Target, an MmcQ/YjbR family DNA-binding protein from Bacteroidota: MNIEEFREYCLSIKGSEEQFSLQTKKILVFKVVSKVFAYLLIEPEDSIFKAYLKCDPERSVELRESYHGINPDKFVTLMWNWITLESDVPDELIKELIQHSADEVIKKLPKKKQEEYRLL

Starting nanobody, numbered sequentially along the chain: QVQLQESGGGLVQAGGSLRLSCAASGTIDGSDRSGWYRQAPGKQREWVAGINTNGGLFYADFVKGRFTISRDNAKNTVFLQMNSLKPEDTAVYYCNRYNGGTPFRSSPWGKGTQVTVSS

All structures and binding outcomes here are computed predictions, and none has been checked by experiment.

## Round 1: Position 58

With binder Phe58 changed to Ile, the design is predicted to come out far behind the starting nanobody. Phe58, in CDR2, rests against the target's Ser66, Tyr67 and His68, whereas the Ile variant has no reliable docked position. Ile is also hydrophobic, so the flat aromatic face may be what matters.

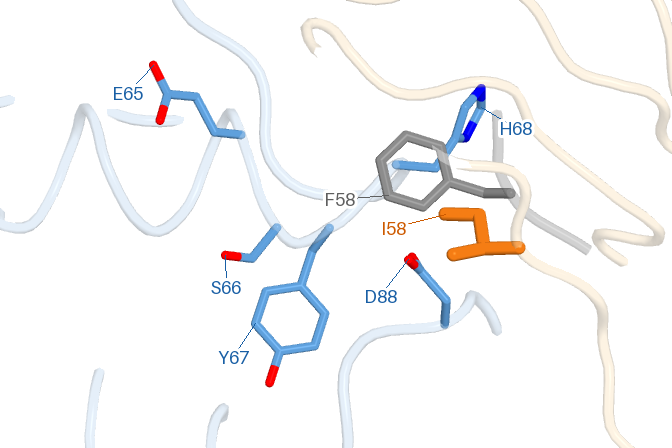
Phe58 to Ile near target Ser66, Tyr67 and His68, with the old side chain gray, the new one orange and target residues blue. In every panel, a dashed line is a polar contact in that particular model; a bond that most other predictions lack is treated as absent in the text.

## Round 2: Positions 35, 100 and 104

Carrying Gly35 to Leu, Gly100 to Ile and Phe104 to Tyr, the binder is predicted to badly underperform the starting design. Originally, Gly35 in CDR1 grazes target His68, while in CDR3 Gly100 grazes target Lys74 and Phe104 lies against target Ile27. The variant cannot be placed with confidence. Added bulk could be responsible, but no single edit can be blamed.

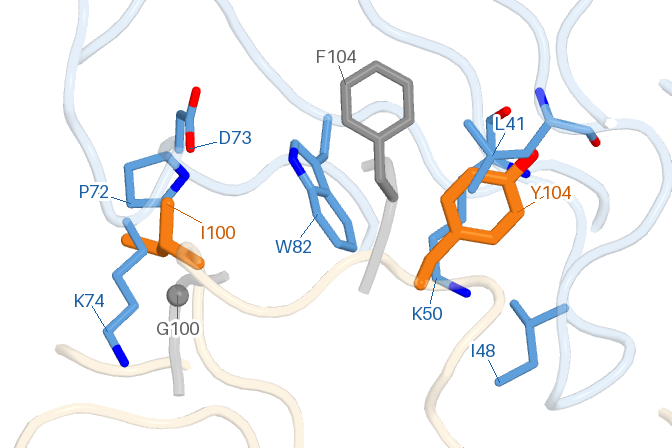
Phe104 to Tyr and Gly100 to Ile, overlaid on the earlier pose near target Leu41, Lys50, Lys74 and Trp82.

## Round 3: Positions 54, 58 and 102

For Asn54 to His, Phe58 to Gln and Thr102 to Asn together, the binding prediction is strongly unfavorable. Asn54 in CDR2 only brushes target Glu65, and Thr102 in CDR3 sits against target Phe75. No dependable pose remains. Losing the Phe58 ring is a plausible cause, given round 1, though the other edits may contribute.

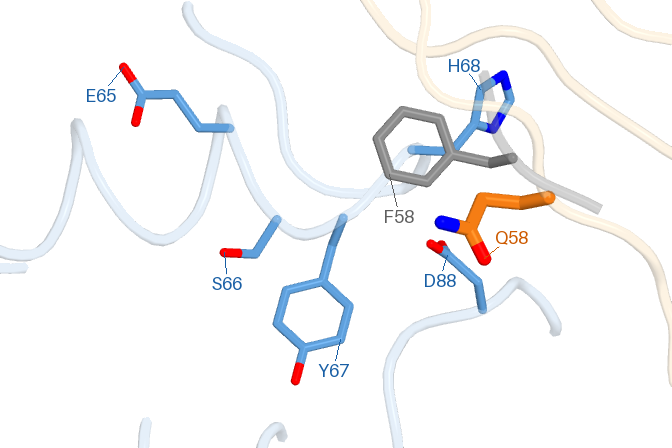
Phe58 to Gln beside target Ser66, Tyr67 and His68.

## Round 4: Position 50

If binder Gly50 becomes Ala, predicted binding is much poorer. This CDR2 glycine only just reaches target His68, yet one added methyl group leaves the docking uncertain. There may be no room for a side chain, or the backbone may need glycine's flexibility.

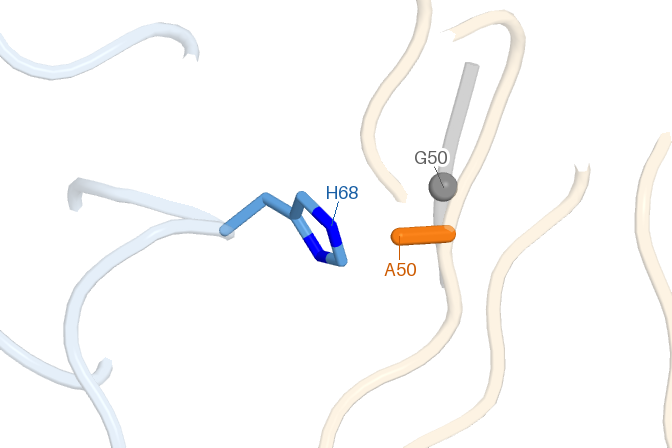
Gly50 to Ala beside target His68.

## Round 5: Position 58

Changing binder Phe58 to Tyr should, by the prediction, put the design behind the starting nanobody. The deficit is smaller than with Ile, but again no trustworthy pose emerges. Keeping the ring seems to help, while the extra hydroxyl may fit poorly against target Ser66, Tyr67 and His68.

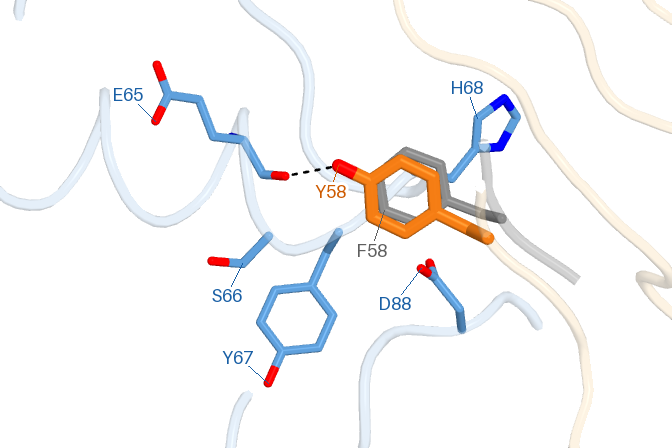
Phe58 to Tyr beside target Ser66, Tyr67 and His68.

## Round 6: Position 102

With Thr102 to Gly, the binder is predicted to perform about like the starting design. Packing against target Phe75 gives way to glancing contacts with target Asp73, Lys74 and Trp82, suggesting that the threonine side chain contributes little. The edit is not kept, and the starting nanobody remains the best design so far.

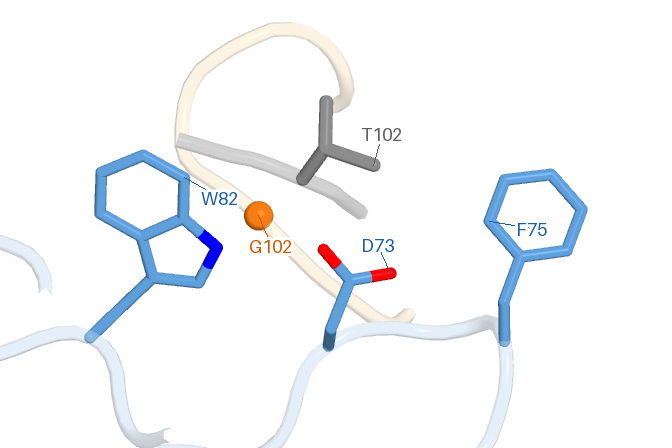
Thr102 to Gly near target Asp73, Phe75 and Trp82.

## Round 7: Positions 34, 58 and 98

The predicted effect of Ser34 to Met, Phe58 to Asp and Tyr98 to Lys is strongly unfavorable. Ser34 in CDR1 hydrogen-bonds through its backbone to target His68, and Tyr98 in CDR3 leans on target Lys50. The variant finds no convincing pose. Asp removes the Phe58 ring and Lys could repel target Lys50, but these effects cannot be separated.

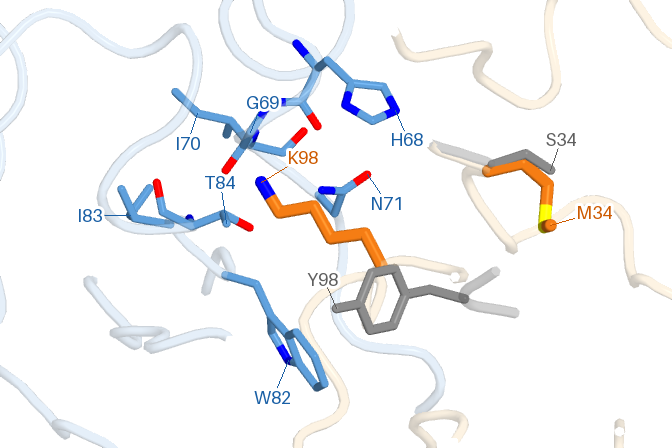
Tyr98 to Lys and Ser34 to Met, overlaid on the earlier pose near target His68, Asn71 and Trp82.

## Round 8: Position 101

If binder Gly101 is changed to Gln, binding is expected to be poorer. This CDR3 glycine skims target Pro72, Asp73, Lys74 and Trp82. With Gln the model cannot settle on a placement, and those light contacts do not explain why.

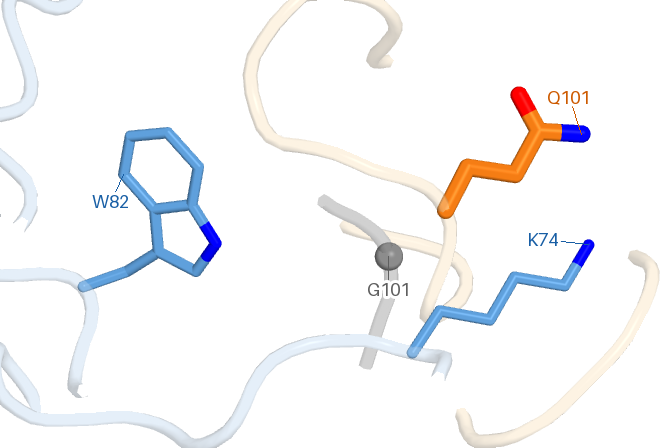
Gly101 to Gln near target Lys74 and Trp82.

## Round 9: Position 35

Changing binder Gly35 to Thr is predicted to put the design far ahead of the starting nanobody. Where glycine merely grazed target His68, Thr35 forms a hydrogen bond to it, and binder Asn52 in CDR2 gains one too. Histidine can both donate and accept hydrogen bonds, so a small hydroxyl-bearing neighbor plausibly suits it. The Thr35 variant becomes the best design so far.

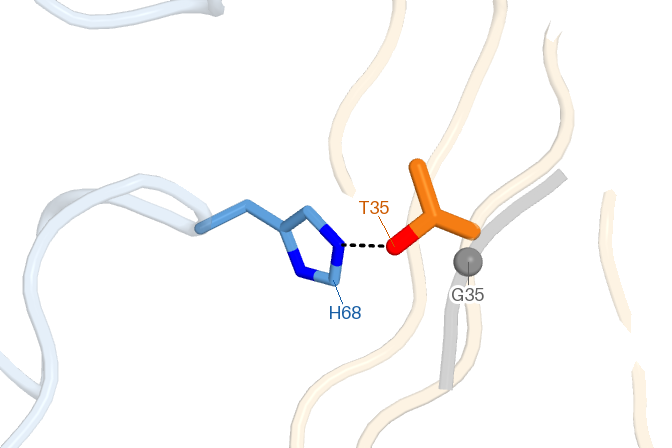
Gly35 to Thr beside target His68.

## Round 10: Positions 35, 103 and 106

Given Thr35 to Gly, Pro103 to Ser and Ser106 to Thr, the binder is predicted to fall well short of the best design so far. Beforehand, Thr35 bonds to target His68, while in CDR3 Pro103 nestles against target Leu41, Lys50 and Trp82 and Ser106 hydrogen-bonds to target Asp46. Afterward, no pose is reliable. Undoing round 9 probably accounts for some of the loss, and the CDR3 edits may add to it.

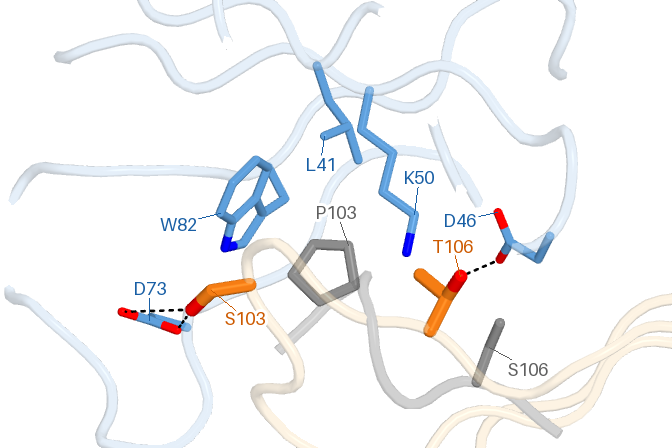
Pro103 to Ser and Ser106 to Thr near target Leu41, Asp46, Lys50 and Trp82.

## Round 11: Positions 52, 100 and 101

For Asn52 to Lys, Gly100 to Arg and Gly101 to Tyr, the binding prediction is favorable. Asn52 hydrogen-bonded to target His68 and the backbone of target Arg64. Lys52 instead bonds to the target backbone at Arg64, Tyr67 and Ile70, as well as to Asn71, and lies along His68. Its long chain and charged amine are well suited to reaching a cluster of backbone carbonyls.

Binder Tyr101 now packs against target Lys74, which Gly101 hardly reached. Arg100 only brushes that lysine, losing Gly100's backbone-to-backbone bond, and Thr35 loses its bond to target His68. Lys52 looks important, but its share is not isolated. All three edits join Thr35 in the best design so far.

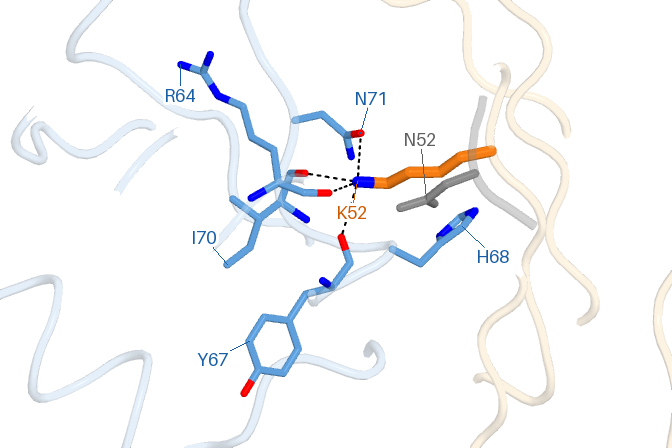
Asn52 to Lys among target Arg64, Tyr67, His68, Ile70 and Asn71.

## Round 12: Positions 52, 100 and 107

If Lys52 to Arg, Arg100 to Lys and Ser107 to Ala are made, modelled binding is poorer. Arg52 keeps most of the network but swaps the backbone bond with target Arg64 for one with target His68. Binder positions 100 and 107, both in CDR3, lose their faint contacts with target Lys74 and Asp46, respectively. Arginine's broader tip may fit less well, although any of the edits could be responsible.

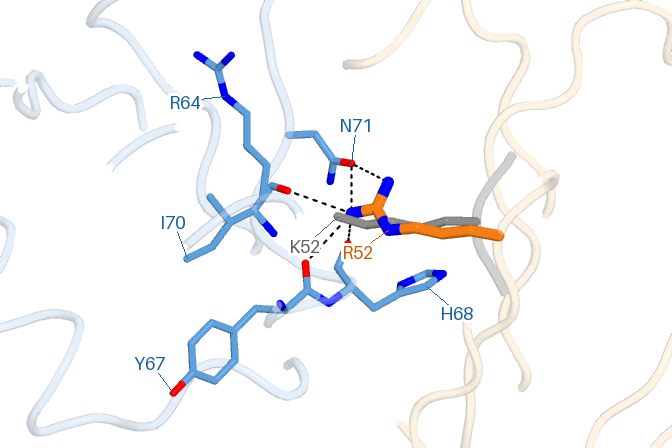
Lys52 to Arg among target Arg64, Tyr67, His68, Ile70 and Asn71.

## Round 13: Position 104

Changing binder Phe104 to Arg is expected to leave the design level with the best design so far. Phe104 covers target Ile27, Leu41 and Trp82. Arg104 keeps the latter two contacts and adds a hydrogen bond from its own backbone to target Lys50. Its long hydrocarbon stem may stand in for the ring. Phe104 is retained.

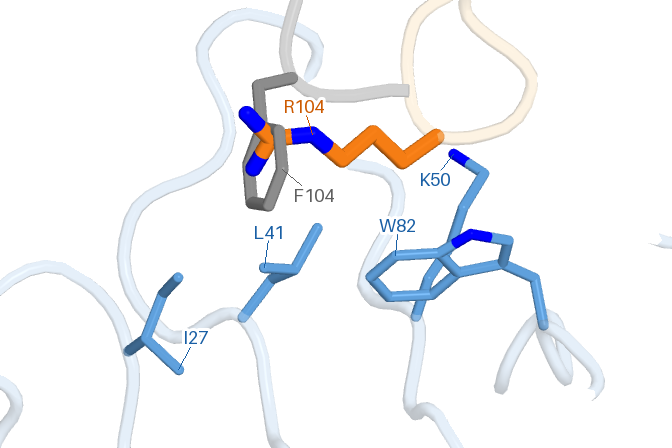
Phe104 to Arg near target Ile27, Leu41, Lys50 and Trp82, with the old binder overlaid on the new pose.

## Round 14: Position 35

With Thr35 to Ile, the binder is predicted to trail the best design so far by a wide margin, and its docking becomes uncertain. Thr35 now only grazes target His68, so a lost hydrogen bond to that residue cannot be the explanation. Ile is branched like Thr but larger and nonpolar, suggesting a tight, polar spot.

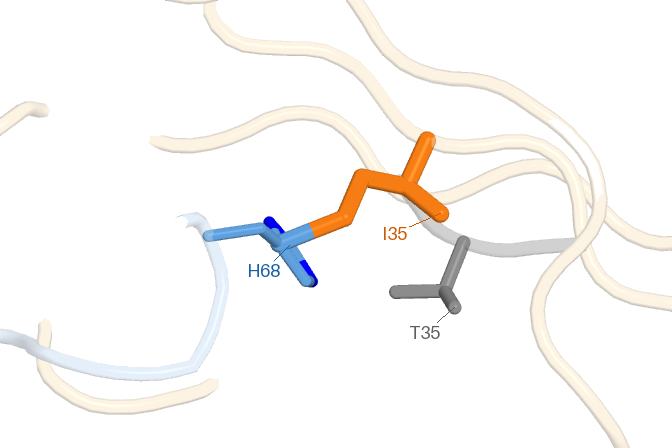
Thr35 to Ile beside target His68.

## Round 15: Position 98

The predicted effect of binder Tyr98 to Arg is unfavorable. Tyr98 rests against target Lys50, whereas Arg98 brings a positive charge close to that positive side chain, probably causing repulsion. Binder Arg33 also loses its hydrogen bond to target Asn71, and Ser106 its bond to target Asp46. New bonds from binder Ser106 to the target's Glu45 backbone, and from the binder's Ser107 backbone to Asp46, apparently do not compensate.

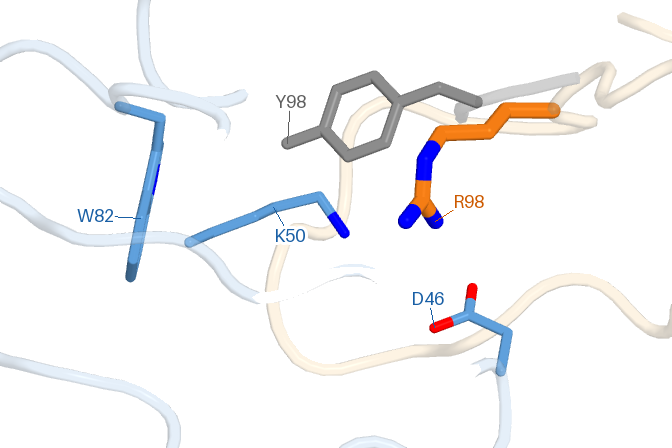
Tyr98 to Arg near target Asp46, Lys50 and Trp82.

## Round 16: Positions 34, 51 and 52

If Ser34 to His, Ile51 to His and Lys52 to Tyr are made, binding is predicted to be much poorer. All three original residues touch target His68, with Ile51 in CDR2 doing so only lightly. The variant has no credible pose. Three rings may crowd this patch, and Tyr lacks the amine behind Lys52's network, but the causes are not separable.

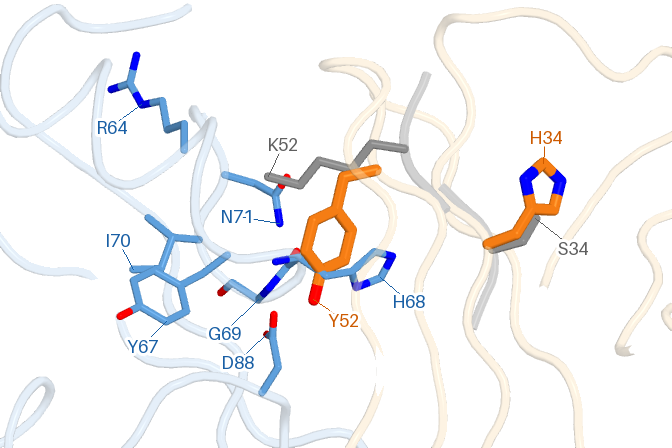
Lys52 to Tyr and Ser34 to His, overlaid on the earlier pose near target Arg64, Tyr67, His68 and Asn71.

## The resulting design

The best design overall comes from round 11 and carries Thr35, Lys52, Arg100 and Tyr101: QVQLQESGGGLVQAGGSLRLSCAASGTIDGSDRSTWYRQAPGKQREWVAGIKTNGGLFYADFVKGRFTISRDNAKNTVFLQMNSLKPEDTAVYYCNRYNRYTPFRSSPWGKGTQVTVSS

It is predicted to bind far better than the starting nanobody, with moderate confidence in the modelled interface.

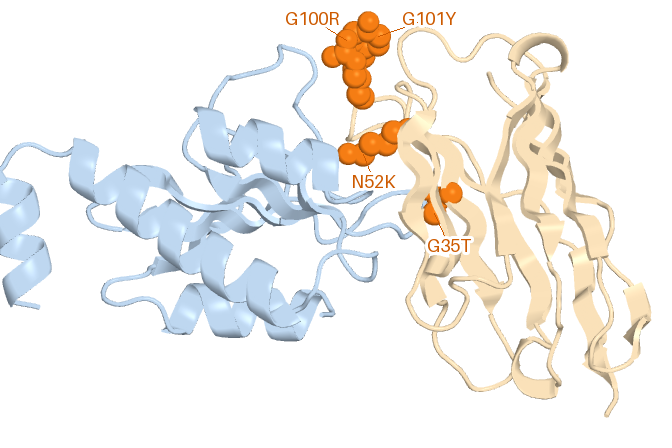
The final complex, with the target pale blue, the binder pale orange and side chains that differ from the start as orange spheres.

## What the target wants

The predictions favor a close fit around target His68. On the binder, that means Phe at 58, Gly at 50, a small polar Thr at 35 and the backbone bond from Ser34. Lys52, favored as part of a combined edit, reaches the neighboring target backbone and Asn71, which binder Arg33 also bonds to.

In CDR3, the predictions favor Tyr98 against target Lys50, with Pro103 and Phe104 on target Trp82 and, in the final combination, Tyr101 on target Lys74. Position 104 also tolerates Arg, and Gly was tolerated at 102. Binder Ser106 and framework Trp109 hold target Asp46, while framework Tyr37 and Trp47 meet target Ile48 and His68, respectively, though these framework residues were never varied.

The predictions argue against replacing Phe58, adding a side chain at 50, placing a larger hydrophobic residue at 35, or putting a positive charge at 98 beside target Lys50.